Client: What surface of the target does this nanobody cover?

Consultant: It covers a patch of truncated ORF1 from Circovirus where several strands meet a helix and neighboring loops. The structures are computed, and every effect comes from comparing predicted interfaces rather than from measurement.

Client: Here are the sequences, numbered sequentially along each chain, without an antibody numbering scheme.

Target: MPSKKSGRSGPQPHKRWVFTLNNPSEDERKKIRELPISLFDYFIVGEEGNEEGRTPHLQGFANFVKKQTFNKVKWYFGARCHIEKAKGTDQQNKEYCSKEGNLLIECGAPYYSFRV

Starting nanobody: QVQLQESGGGLVMTGGSLRLSCAVSGRTSSIALMAWFRQAPGKEREFVSGMHTYLDLTYSADSVKDRFTISRDKTKNTVYLQMNSLKPEDTAVYYCAAGRSGFFSGIPEEDEYDYWGQGTQVTVSS

Taking the best design so far as the template, does the L55Y variant bind less or more avidly?

Consultant: Less avidly, by prediction. The binder's L55, in CDR2, rests against Q92 and N93 on the target's helix. With tyrosine there, no reliable binding arrangement emerges, perhaps because the ring is too bulky.

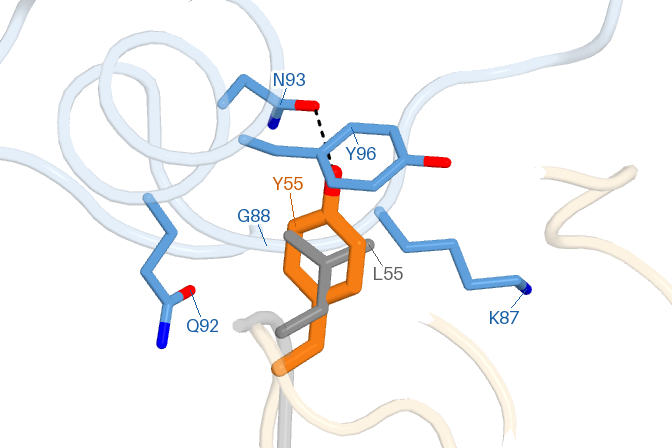
L55Y near target Q92, N93 and Y96, with the old side chain gray, the new one orange and target residues blue. Here and below, any dashes link polar atoms that lie close in one sampled model; the text counts only contacts that most of the models share.

Client: Is combining Y54L, F104Q and S105L likely to harm binding?

Consultant: Yes, likely harmful. In the template, CDR2's Y54 lies against target E95, Y96 and K99. In CDR3, F104 touches target V18 and Y96, while S105 hydrogen-bonds to target E84. The variant gives up aromatic rings and a hydroxyl together, and its placement is uncertain, so no single edit can be blamed.

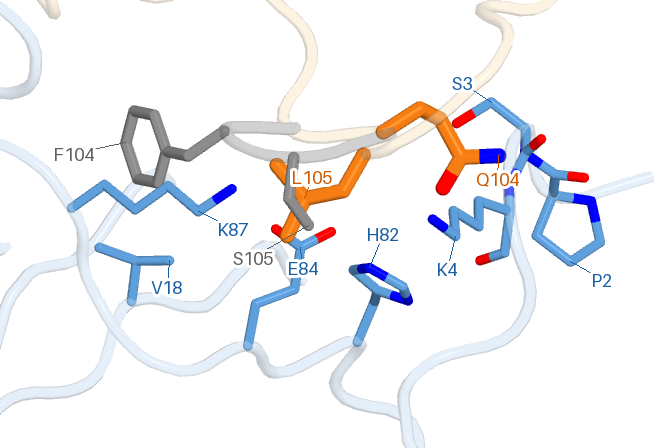
F104Q and S105L near target V18, H82, E84 and K87, with the variant laid onto the template's pose.

Client: Can I order G102M without worrying about losing binding?

Consultant: No, predicted binding drops. G102 in CDR3 makes a backbone hydrogen bond to target Y96, and the methionine variant finds no dependable fit. Glycine may let the loop approach more closely than a side chain would.

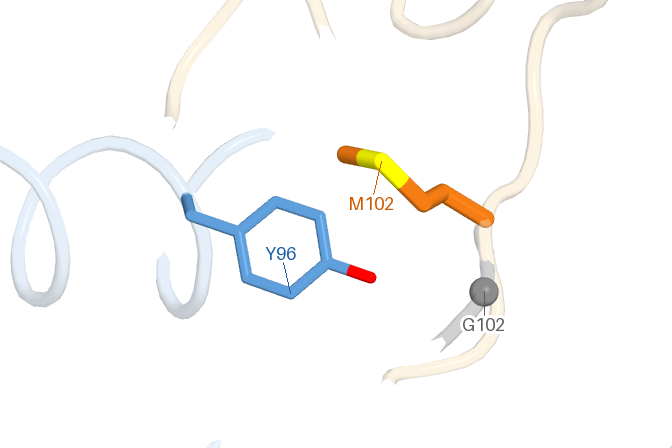
G102M beside target Y96.

Client: After S105I, does the binder attach better?

Consultant: No, it is expected to attach less well, and where it sits becomes unclear. The binder's serine bonds to target E84 through both side chain and backbone. Isoleucine, like the earlier leucine, has no hydroxyl and probably makes a poor neighbor for that acid.

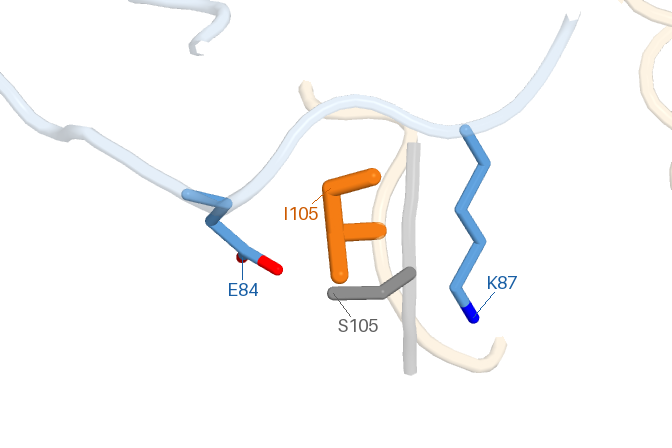
S105I near target E84 and K87.

Client: Does R100E with F103W compromise binding relative to the template?

Consultant: No, it is a predicted improvement and becomes the template. In CDR3, R100 forms a salt bridge with target E51 but sits near the like-charged R54. Glutamate pairs with R54 instead and keeps the backbone bond to target K99. F103 lies on target T20, H82 and E84, whereas tryptophan nestles against V18, F19, Q59 and Y96 and hydrogen-bonds to T20.

Elsewhere, binder S30 and S101 gain hydrogen bonds to target K99 and Q59 respectively, S105 loses its backbone bond to E84, and R27 comes near R54. Charge matching and the larger ring could both help, but their shares are unresolved.

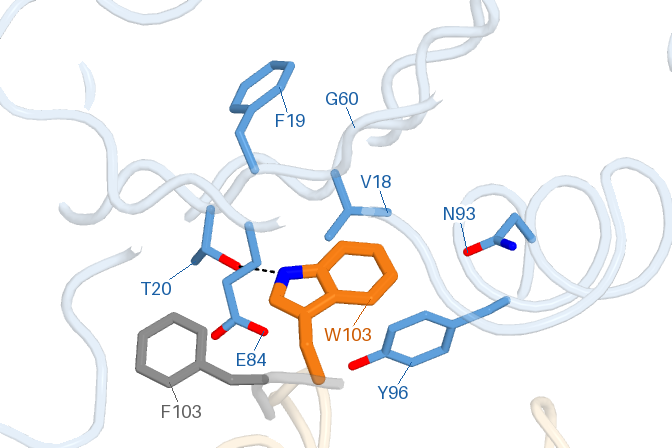
F103W among target V18, F19, T20 and Y96.

Client: Does the Y54I variant bind less or more avidly than this template?

Consultant: Far less avidly, the predictions say, with no trustworthy pose. The binder's tyrosine spreads across target E95, Y96 and K99. A short, branched side chain probably cannot cover that stretch as a flat ring does.

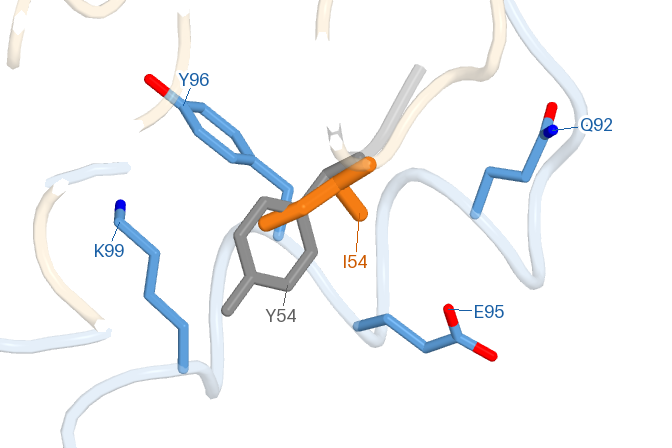
Y54I near target E95, Y96 and K99.

Client: Is F104Y likely to be harmful?

Consultant: Yes, it is expected to hurt. In this template, F104 only grazes target K87. Tyrosine reaches V18 and Y96, hydrogen-bonds to N93 and makes a backbone bond to E84, as S105 again does. However, binder W103 moves off V18 toward H82 and E84, and the bonds from S30 to target K99 and S101 to target Q59 disappear. The new contacts apparently fail to repay that rearrangement.

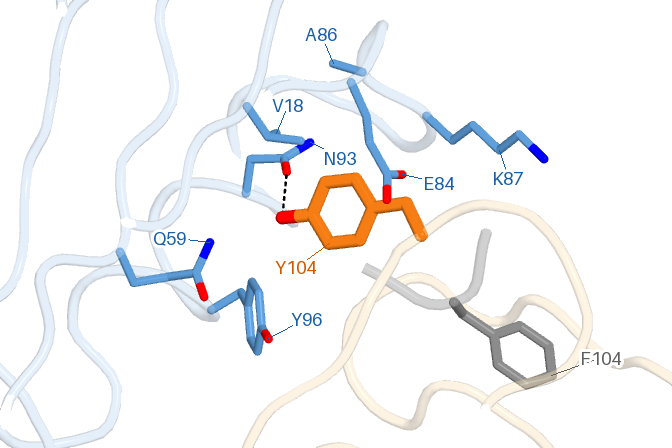
F104Y near target V18, E84, N93 and Y96.

Client: Can I order Y54G without risking binding?

Consultant: No, computed binding drops sharply, and the binder has no settled position. Glycine removes the whole side chain that covers target E95, Y96 and K99. Together with the isoleucine result, this suggests the ring matters.

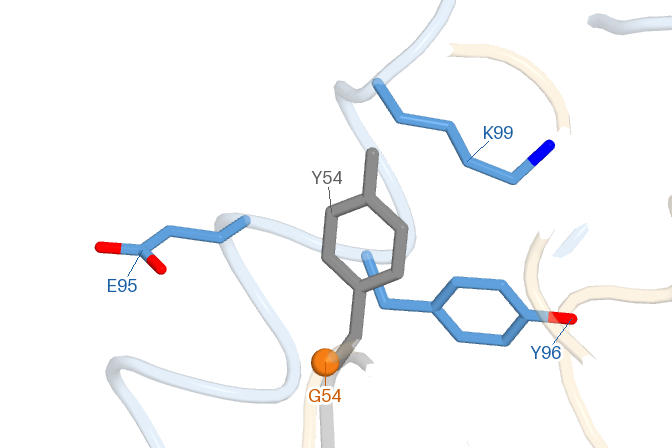
Y54G near target E95, Y96 and K99, with the variant laid onto the template's pose.

Client: With S29T and H52N, does the binder attach better?

Consultant: No, its modelled attachment is much poorer. Position 29 in CDR1 just brushes target K99 with either residue. H52 in CDR2 leans on target Y96, which asparagine hardly reaches, and binder S101 loses its bond to target Q59. Losing the histidine contact is a plausible cause, though neither edit appears alone.

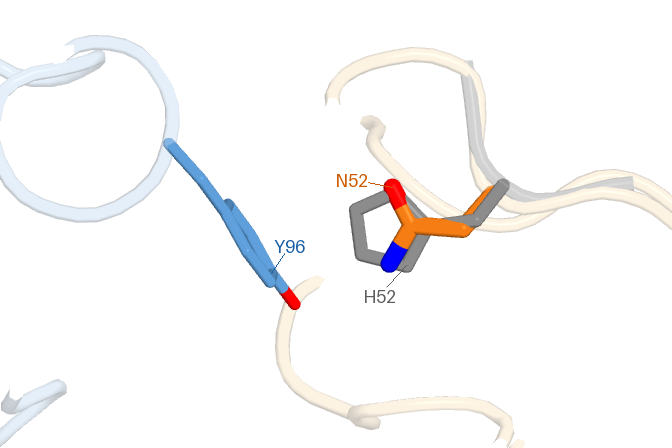
H52N beside target Y96.

Client: Does R27D compromise binding?

Consultant: Yes, severely in the prediction, leaving no credible arrangement. R27 in CDR1 is near target R54, so an acid might seem to relieve repulsion. The contacts do not explain this result.

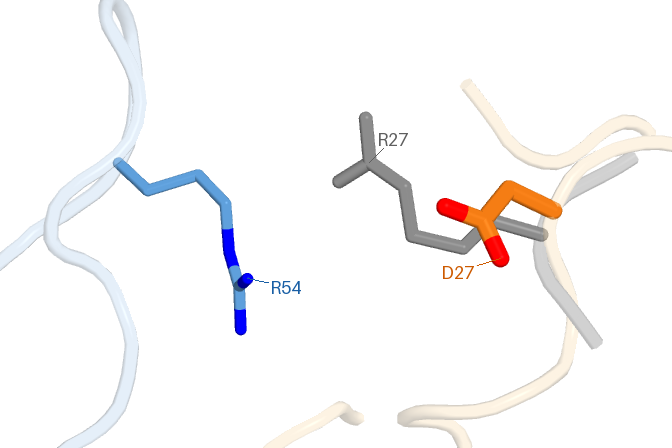
R27D near target R54, with the variant laid onto the template's pose.

Client: Does the variant with S30N, L55E and G102E bind less or more avidly?

Consultant: It is predicted to bind far less avidly, and cannot be placed with confidence. In the template, S30 and G102 make backbone bonds to target K99 and Y96 respectively, and L55 touches Q92 and N93. Glutamate could crowd position 102, as methionine may, but the edits cannot be separated.

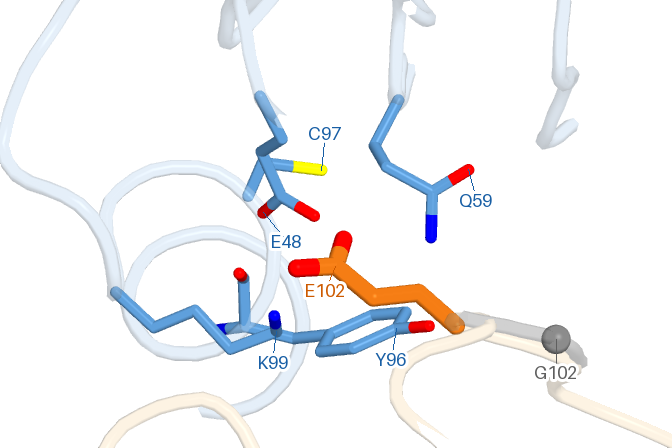
G102E near target E48, Q59 and Y96, with the variant laid onto the template's pose.

Client: Are S29D, L55K and S101P together likely to be harmful?

Consultant: Yes, likely very harmful, with no convincing pose. Binder S29 scarcely meets target K99, L55 lies on the helix, and S101 in CDR3 touches target H57 and hydrogen-bonds to Q59. Proline removes the hydroxyl and constrains the backbone, though the new charges could also be responsible.

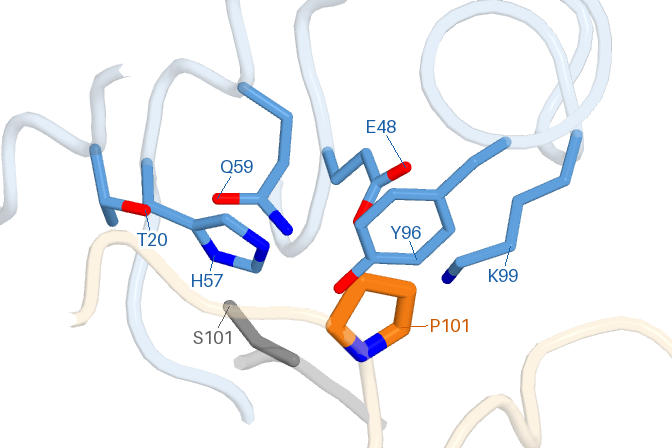
S101P near target H57 and Q59, with the variant laid onto the template's pose.

Client: Can I order G99A, E100R and W103F together without losing binding?

Consultant: No, binding is expected to drop. The binder's position 99 makes no lasting contact either way, and the other edits restore starting residues. Arginine regains target E51 but again faces R54, while phenylalanine holds none of tryptophan's contacts steadily. The binder shifts, F104 reaches target V18, and the S30 and S101 bonds to target K99 and Q59 vanish. This supports keeping binder E100 and W103 as a pair.

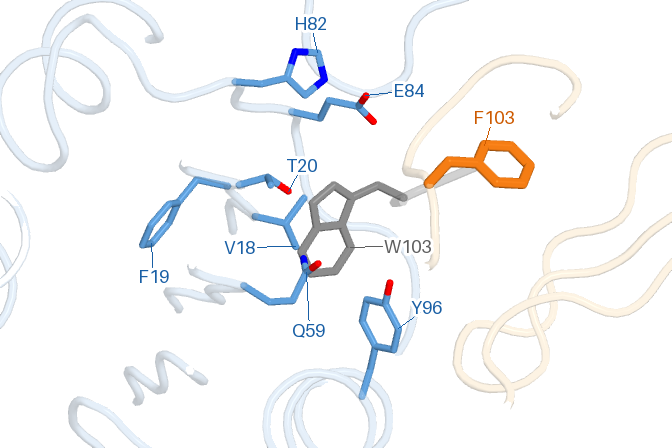
W103F near target V18, F19, T20 and Y96.

Client: After S30R, does the binder attach better?

Consultant: Yes, it attaches better in the prediction, and this becomes the template. Arginine keeps serine's backbone bond to target K99 and adds a salt bridge to E51, while lying against R54. Binder R27 is no longer close to R54, S101 loses its bond to Q59, and the binder's E100 nears the target's own E100. The bridge probably outweighs the drawbacks, since the binder now offers opposite charges to both E51 and R54.

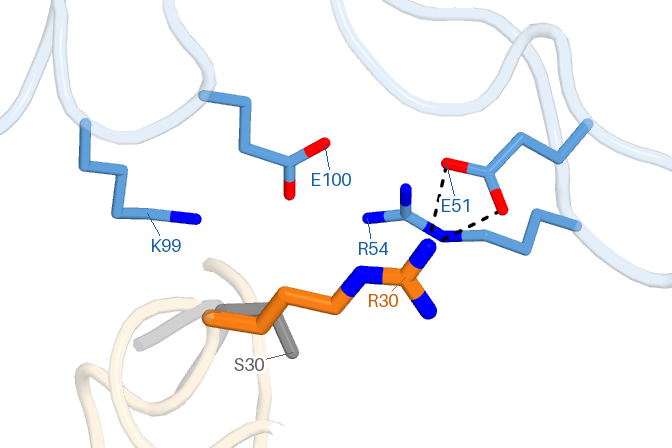
S30R near target E51, R54, K99 and E100.

Client: Does combining G106Q, E109Q and E112K compromise binding?

Consultant: No, it is a large predicted improvement and is carried forward. All three lie in CDR3. Q106 reaches target H82, where glycine makes no stable contact, while positions 109 and 112 lack steady target contacts before and after. Binder L55 gains a backbone bond to Q92, W103 touches E84, and S101 trades a bond with H57 for one with Q59. The new packing, a changed loop shape or the more positive charge could each contribute.

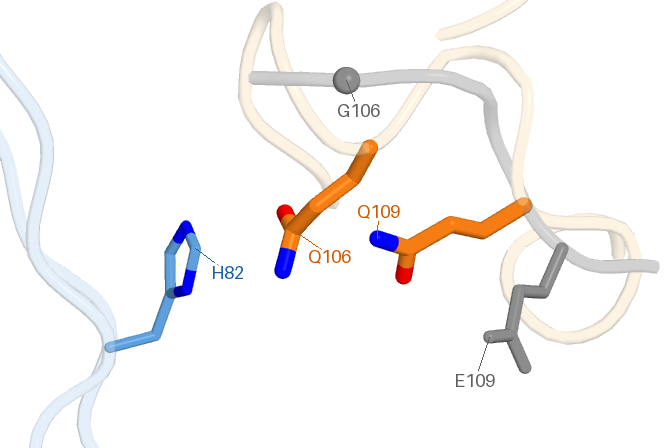
G106Q and E109Q with target H82, the old binder laid onto the new pose.

Client: Which design is best overall?

Consultant: That last variant, carrying S30R, R100E, F103W, G106Q, E109Q and E112K. Its interface is confidently modelled, and its predicted binding is far better than the start's.

Final nanobody: QVQLQESGGGLVMTGGSLRLSCAVSGRTSRIALMAWFRQAPGKEREFVSGMHTYLDLTYSADSVKDRFTISRDKTKNTVYLQMNSLKPEDTAVYYCAAGESGWFSQIPQEDKYDYWGQGTQVTVSS

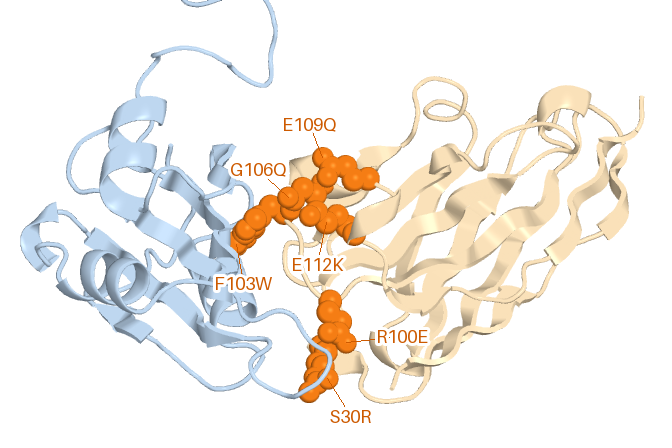
The whole final complex, with the target pale blue, the binder pale orange and side chains that differ from the start as orange spheres.

Client: What does this target want from a binder?

Consultant: The predictions favor surrounding target Y96 with binder A32, H52, Y54, G102 and W103. They favor an aromatic ring at 54, glycine at 102 and leucine at 55, against target Q92 and N93. Tryptophan at 103, favored together with glutamate at 100, covers target V18 and F19 and hydrogen-bonds to T20.

On the polar side, they favor binder R30 facing target E51, binder E100 facing R54, and serines at 101 and 105 for Q59 and E84. Q106 beside target H82 is supported only in combination with Q109 and K112.

They disfavor isoleucine or glycine at 54, tyrosine at 55 or 104, long side chains at 102, greasy ones at 105 and aspartate at 27.